# Designing an antibody Fv against a helix-turn-helix regulator

An antibody binding this site must pair with charged side chains, cover an exposed aromatic ring and satisfy the backbone of a short turn between helices. The target is a helix-turn-helix transcriptional regulator from Azospirillaceae.

Target sequence: MTVTLTFREAECLRLLAEGEGVKHIAFELGIKPKSVDAYLLRARRKLGAKTSTHAVAVAMSMGLLKP

Starting design: VH: QVQLVQSGAEVKKPGASVKVSCKASGYTFTQHLMHWVRQAPGQRPEWMGWIDPDDGESKYSQKFQDRVNLTRDTSASTVFMELINLRFEDTAIYYCIRHDRESPWGQGTLVTVSS VL: EIVLTQSPLSLPVTLGQPASISCRSSQDLDKLPGPTELNWFQQRPGQSPRRLIYKVSNRDSGVPDRFSGSGSGTDFTLRISRVEAEDIGVYYCMQGYDYIFTFGQGTRLEIK

A model of the two together, with the target as the first chain:
Amino acid sequence: MTVTLTFREAECLRLLAEGEGVKHIAFELGIKPKSVDAYLLRARRKLGAKTSTHAVAVAMSMGLLKP
Amino acid sequence: QVQLVQSGAEVKKPGASVKVSCKASGYTFTQHLMHWVRQAPGQRPEWMGWIDPDDGESKYSQKFQDRVNLTRDTSASTVFMELINLRFEDTAIYYCIRHDRESPWGQGTLVTVSS
Amino acid sequence: EIVLTQSPLSLPVTLGQPASISCRSSQDLDKLPGPTELNWFQQRPGQSPRRLIYKVSNRDSGVPDRFSGSGSGTDFTLRISRVEAEDIGVYYCMQGYDYIFTFGQGTRLEIK
């Protein structure tokens, strides 16, 4: 029932919600783009979302993303 | 608190090799690329390469690719920079840098190449 | 490869007066993916480089507001509005596109 995102998963979603692309997020966090894709995939699965855009919307509606 | 603690100064002869360590603490070691940069006396800093501690993948500067090898030991949260076939111009301070918004630097390791 | 060229290489200034340092990139940095990763570093005598400015114009924590960065495309500037004695040292621009760090030649700031 309870959805728990790791710090990295939430961080990637938050940056995506701020309008940053995957390559931007990767560089800012000091990881490779494929790592961001993996975090977003894990977040999507936890949230039951089909896309990262959908995952952002779900996470925001549940209060999981903090500024 | 993030800390990058490097191994101590080294004195080497031309033709030898050196291996500098950089021990990381205060964060999840495998979640950040680590860069290596050196600065010879009176010169600009010079990028040598990066290593991804998660999978060991590395990218090297064209200048150094035949002489530098970056490795890591995840159980010790440590990255290593090895430079082989040392020359007098390799005398420099060598730094590790964790890649992120802050990009903290290690304290530097002086490597002196002299005959 | 992106090459950064600084000017001047030596900059004598009078205390209390402004100083400006230019950095020119061989490629238009605004056309690269992501935010423009142009940074400025200060290296005081005998010390390691310290970042002052990141992403063109953002001051790092603890950097006095007399330091400012500006520019776009291929031309970038670090400005010190009033030079103080502690500002003596070498200033480098740096870019980090595609995880490759490239530094300019440095500008030595001296009090005349």

All structures and binding outcomes here are predictions, with no measurements behind them. Numbering runs sequentially along each chain. Binder residues are labelled VH or VL, and unlabelled residues belong to the target.

## 1. VH L33->F + VH R101->S

VH L33 shares a backbone hydrogen bond with G30 in the turn. VH R101 holds E28 through packing, a salt bridge and a backbone hydrogen bond. With these mutations, predicted affinity falls sharply. No reliable complex emerges, so the bulkier ring and the lost charge both remain suspects.

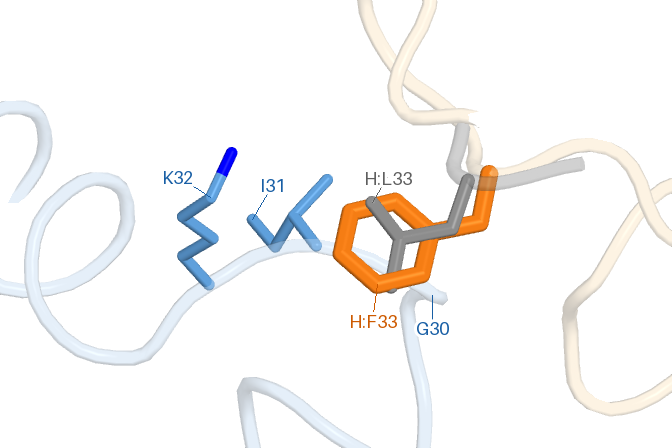
VH L33->F near target G30, I31 and K32, with the old side chain gray, the new one orange and target residues blue. Each close-up shows one of several predicted models, with close polar atoms joined by dashes; the discussion ignores those that don't recur across predictions.

## 2. VH E57->R + VL G96->T + VL Y99->A

VH E57 forms a salt bridge with K32, and VL G96 grazes F27. VL Y99 lies against F27 and hydrogen-bonds to the backbone of F27 and I31. Computationally, this variant binds far less favorably than the running best. Its placement is uncertain, but arginine could repel K32, and alanine cannot supply tyrosine's ring.

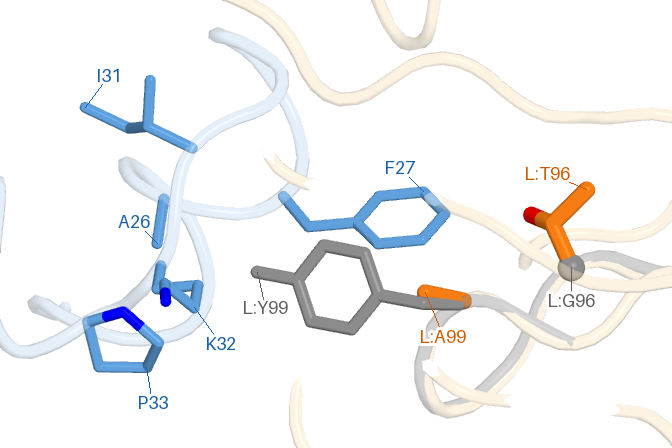
VL Y99->A + VL G96->T, overlaid on the earlier design's pose, near target F27 and I31.

## 3. VL G34->N + VL Y99->T

The VL G34 backbone hydrogen-bonds to H24, while VL Y99 covers F27. Predicted binding moves steeply downward, with no dependable docking. Threonine may be too short to cover F27, or the loop may need glycine's flexibility.

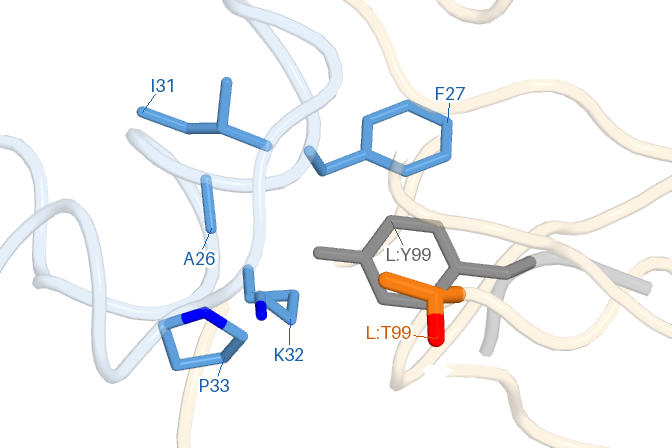
VL Y99->T near target A26, F27 and I31.

## 4. VL Y99->W

VL Y99 combines ring packing with hydrogen bonds to the target backbone. When tryptophan is introduced, the modelled complex is weaker. The larger ring contacts K23, A26, F27 and P33 and keeps the I31 bond, and VL D98 gains a salt bridge to K23. However, the hydrogen bond to F27 disappears, as does the backbone bond between VH R101 and E28. In this background, those losses may outweigh the gains.

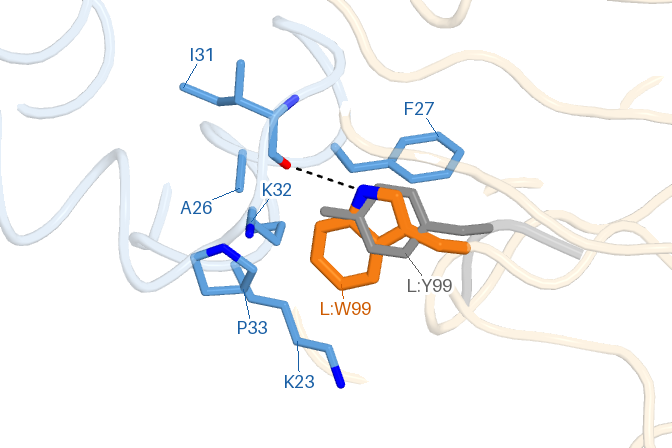
VL Y99->W near target K23, A26, F27 and P33.

## 5. VH R101->K + VL G96->T

VH R101 is closely paired with E28, and VL G96 only brushes F27. If both mutations were made, binding would probably improve, and this variant becomes the running best. Lysine hardly reaches E28, but threonine rests against F27, and VL P35 gains contact with K23 and F27. Better burial of F27 plausibly compensates for the lost salt bridge, although neither mutation is tested alone.

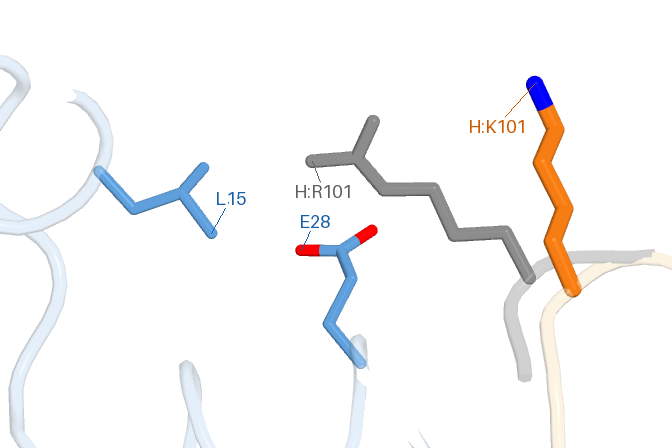
VH R101->K near target L15 and E28.

## 6. VL T96->S + VL Y99->S

Both original residues press against F27. With serines in their place, affinity is expected to drop greatly. VL S96 keeps its contact, but VL S99 scarcely meets F27 and loses the hydrogen bonds. VL P35 also leaves K23 and F27, and VH D55 loses a salt bridge to K34. New packing elsewhere apparently cannot make up for this.

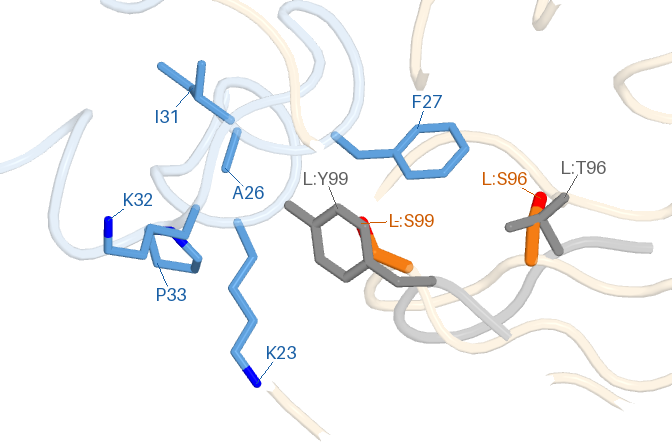
VL Y99->S + VL T96->S near target K23, F27 and I31.

## 7. VL P33->D

VL P33 has no persistent target contact. In the calculations, the aspartate variant binds more favorably and becomes the running best. Its backbone hydrogen-bonds to K23, while a salt bridge between VL K55 and E28 is lost. Removing proline may let the loop settle, and a negative charge may suit the nearby lysine.

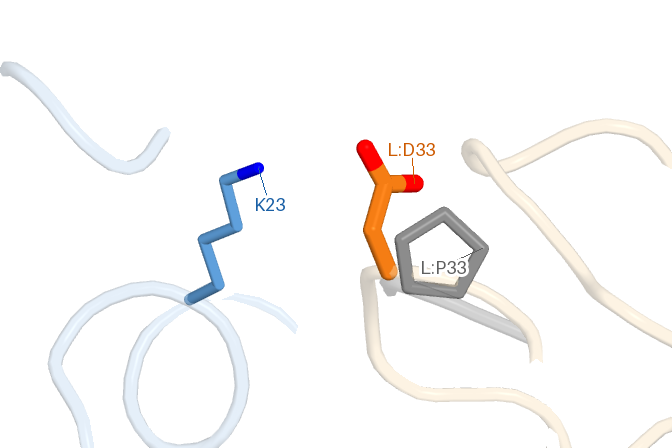
VL P33->D near target K23.

## 8. VH H32->Y + VH H99->Q

VH H32 now only skims R8, L29 and G30. VH H99 sits against F27 and G30 and hydrogen-bonds to the F27 backbone. The predicted direction for binding is downward. Both replacements reproduce the old contacts, leaving the decline unexplained.

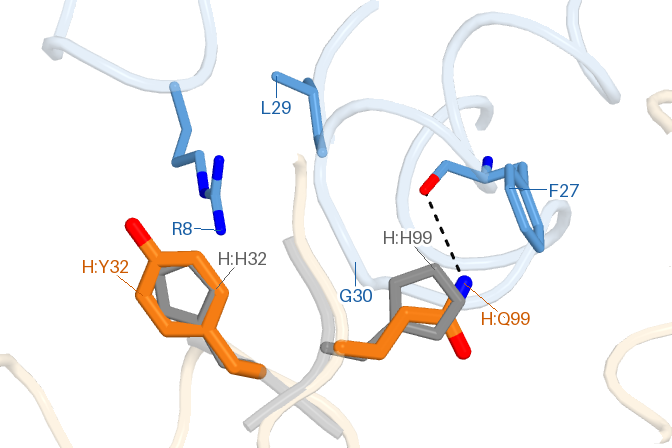
VH H99->Q + VH H32->Y near target R8, F27, L29 and G30.

## 9. VH L33->Y + VL T96->F

VH L33 bonds to G30 and now leans on I31, while VL T96 contacts F27. With both aromatics introduced, the predicted complex is much weaker. No trustworthy arrangement is found, possibly because the rings crowd spaces that fit smaller residues.

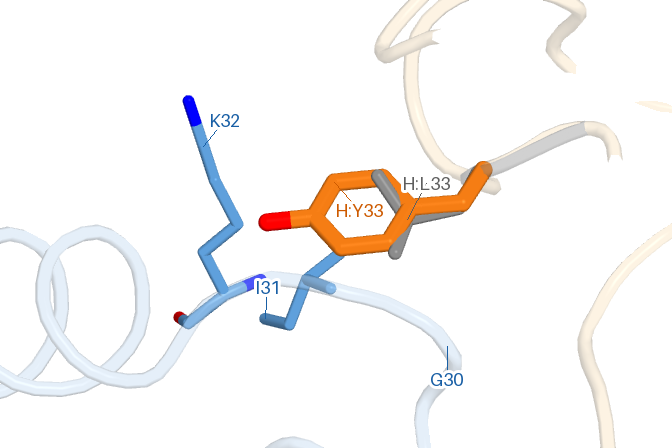
VH L33->Y, overlaid on the earlier design's pose, near target G30, I31 and K32.

## 10. VH H32->Y + VH L33->Q + VL Y99->W

VH H32 lightly contacts R8, L29 and G30, VH L33 holds the turn, and VL Y99 engages F27 and I31. These mutations would probably compromise binding severely. The docking is unresolved. Placing polar glutamine against nonpolar I31 is one possible cause among the three changes.

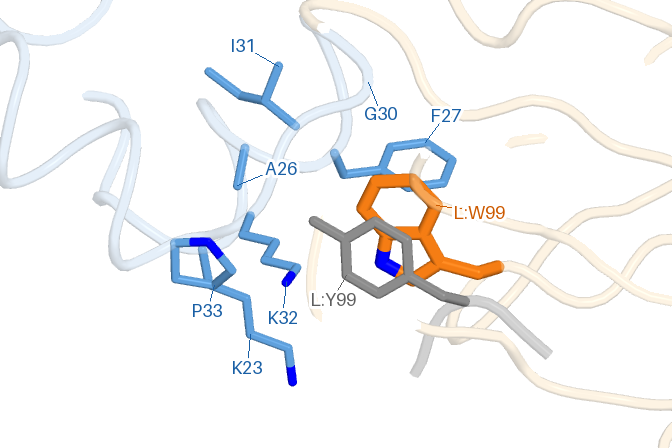
VL Y99->W near target A26, F27, I31 and P33.

## 11. VL D60->A

VL D60 makes no lasting contact with the target. With alanine here, affinity is expected to decrease. Alanine is also out of contact, so the interface offers no direct explanation.

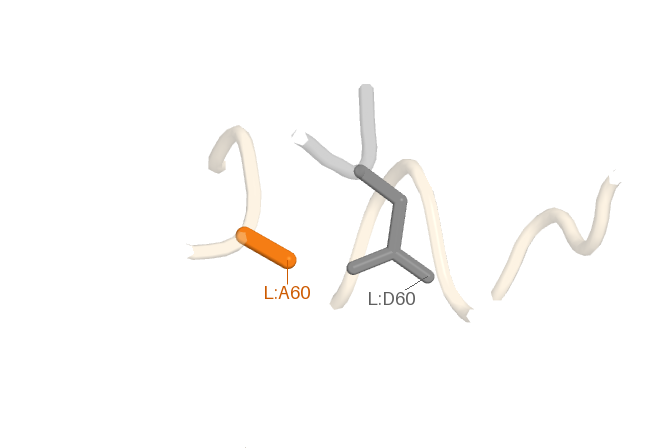
VL D60->A, with no target residue close enough to draw.

## 12. VL Y99->N

VL Y99 supplies a ring against F27 and hydrogen bonds to the F27 and I31 backbone. Computationally, asparagine binds far less well than the running best. It only grazes F27, I31 and K32, and VL P35 loses contact with K23 and F27. VL K55 regains its salt bridge to E28, but VL E37 also approaches that like charge. This isolated mutation suggests that a small polar group cannot replace the ring.

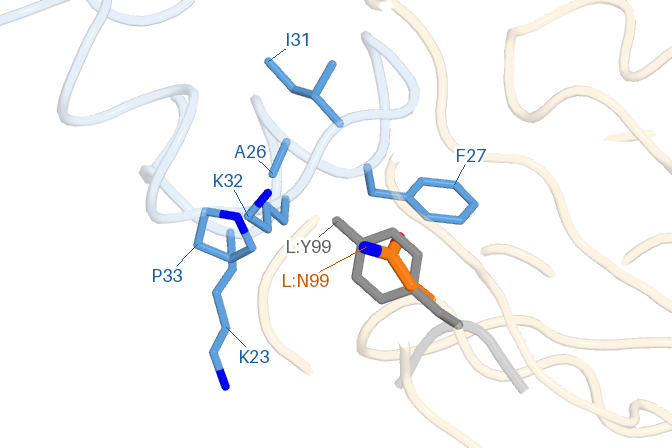
VL Y99->N near target F27, I31 and K32.

## 13. VH Q31->S + VL D33->S + VL Y99->W

VH Q31 lies against R8 and bonds to it through its backbone. The VL D33 backbone bonds to K23, and VL Y99 engages F27 and I31. Predicted binding moves upward, making this the running best.

VH S31 keeps the R8 bond without the packing, and VL S33 retains only faint contact with K23. VL W99 spreads across K23, A26, F27 and P33 and hydrogen-bonds to the I31 backbone. VH E57 takes over from VH D52 in packing against K32. Tryptophan may be less costly than in trial 4 because the VH R101 bond to E28 is already gone, but either serine could also account for the gain.

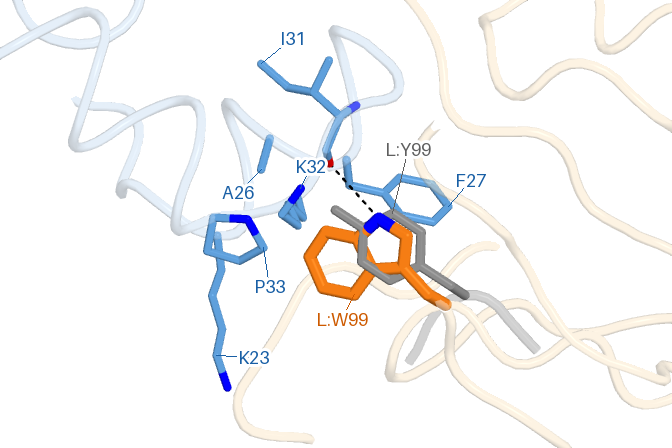
VL Y99->W near target K23, A26, F27 and P33.

## 14. VH D55->E + VL P35->V

VH D55 forms a salt bridge with K32, and VL P35 nestles against K23, H24 and F27. When both are replaced, the modelled complex is much weaker. The new residues keep those contacts, but VL W99 loses its K23 packing and I31 bond, despite a new salt bridge from VL D98 to K23. A longer acid or a less rigid loop may shift the fit.

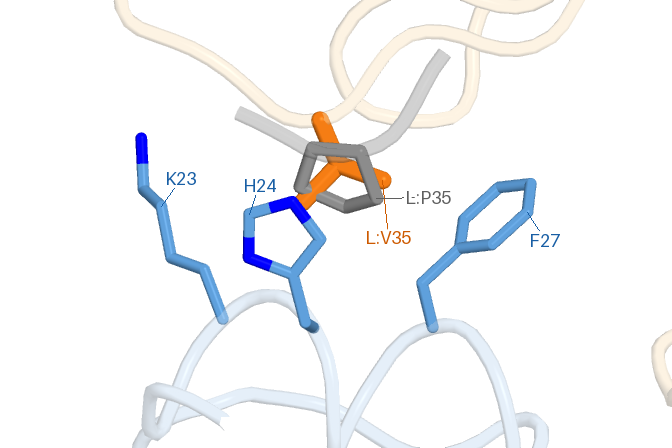
VL P35->V near target K23, H24 and F27.

## 15. VH L33->A + VH D52->S

VH L33 contacts G30 and I31, and VH D52 pairs with K32. If these mutations were made, binding would probably suffer badly. No credible complex results, perhaps because they remove both nonpolar contact and a complementary charge at the turn.

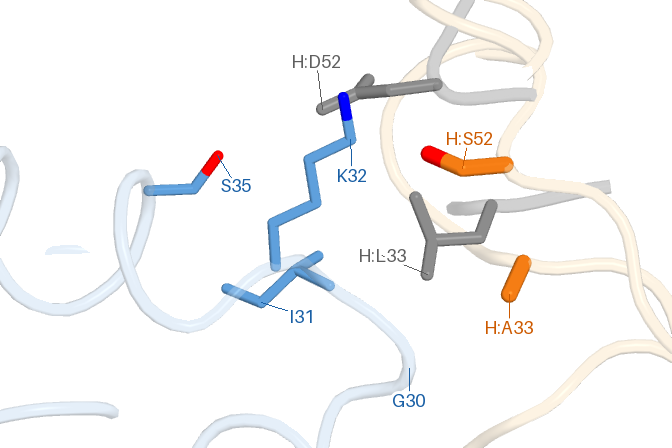
VH L33->A + VH D52->S near target G30, I31, K32 and S35.

## 16. VH H32->F + VH L33->Q

VH H32 sits loosely by R8, L29 and G30, next to where VH L33 meets the turn. With this pair replaced, predicted affinity decreases sharply. The binding geometry is uncertain. Glutamine may again suit I31 poorly, though phenylalanine could contribute.

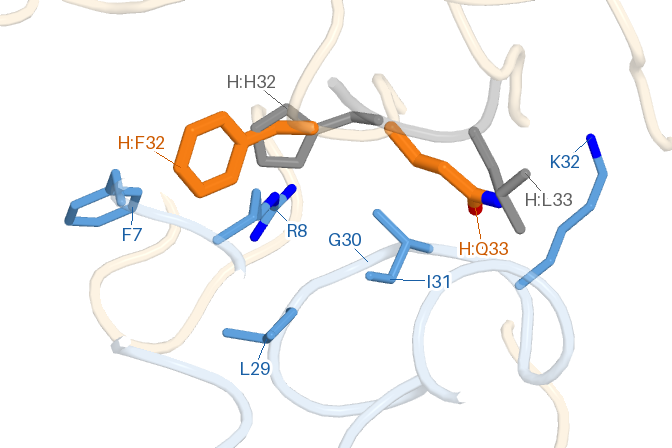
VH H32->F + VH L33->Q near target R8, L29, G30 and I31.

## 17. VH L33->I + VH D55->E

VH L33 bonds to G30 and rests on I31, while VH D55 pairs with K32. The variant is computed to bind far less favorably than the running best, with no convincing placement. Both mutations preserve chemical character, suggesting that branching or side-chain length matters here.

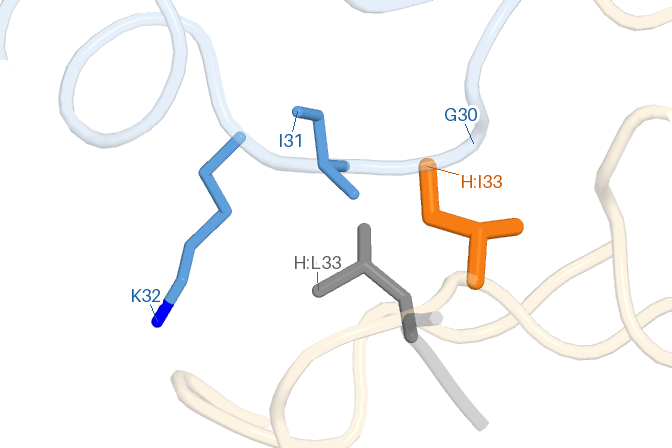
VH L33->I near target G30, I31 and K32.

## What this target wants

The best design comes from trial 13 and is predicted to bind far better than the start, with a confidently modelled interface. It carries VH Q31->S + VH R101->K + VL P33->S + VL G96->T + VL Y99->W.

Final design: VH: QVQLVQSGAEVKKPGASVKVSCKASGYTFTSHLMHWVRQAPGQRPEWMGWIDPDDGESKYSQKFQDRVNLTRDTSASTVFMELINLRFEDTAIYYCIRHDKESPWGQGTLVTVSS VL: EIVLTQSPLSLPVTLGQPASISCRSSQDLDKLSGPTELNWFQQRPGQSPRRLIYKVSNRDSGVPDRFSGSGSGTDFTLRISRVEAEDIGVYYCMQTYDWIFTFGQGTRLEIK

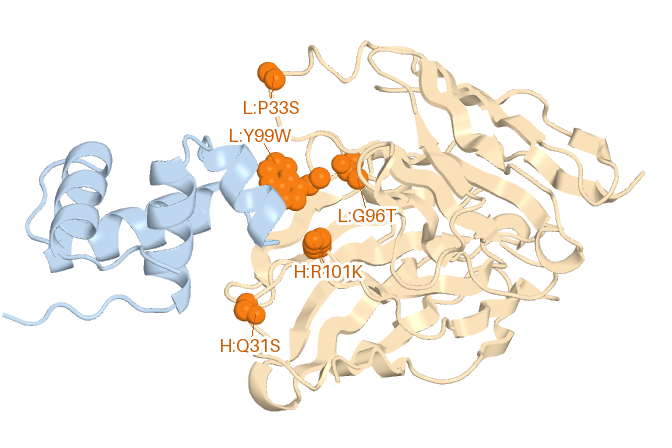
The final complex, with the target pale blue, the binder pale orange and side chains that differ from the start as orange spheres.

The predictions favor enclosing F27 with VH H99, VL P35, VL E37, VL T96 and a large aromatic at VL 99 that also hydrogen-bonds to the I31 backbone. Whether tyrosine or tryptophan serves better appears to depend on the other mutations present.

At the turn, they favor VH L33, which bonds to G30 and packs against I31. Every variant replacing it fares much worse, though always alongside other mutations. The acids VH D52, VH D55 and VH E57 complement K32, with VH E57 also reaching K34. VH S31 holds R8 through its backbone, while salt bridges to E28 appear dispensable.

The predictions argue most clearly against small residues at VL 99. More tentatively, they discourage replacing VH L33, VL P35 or the histidines VH H32 and VH H99, and changing the charge or length of the acids around K32.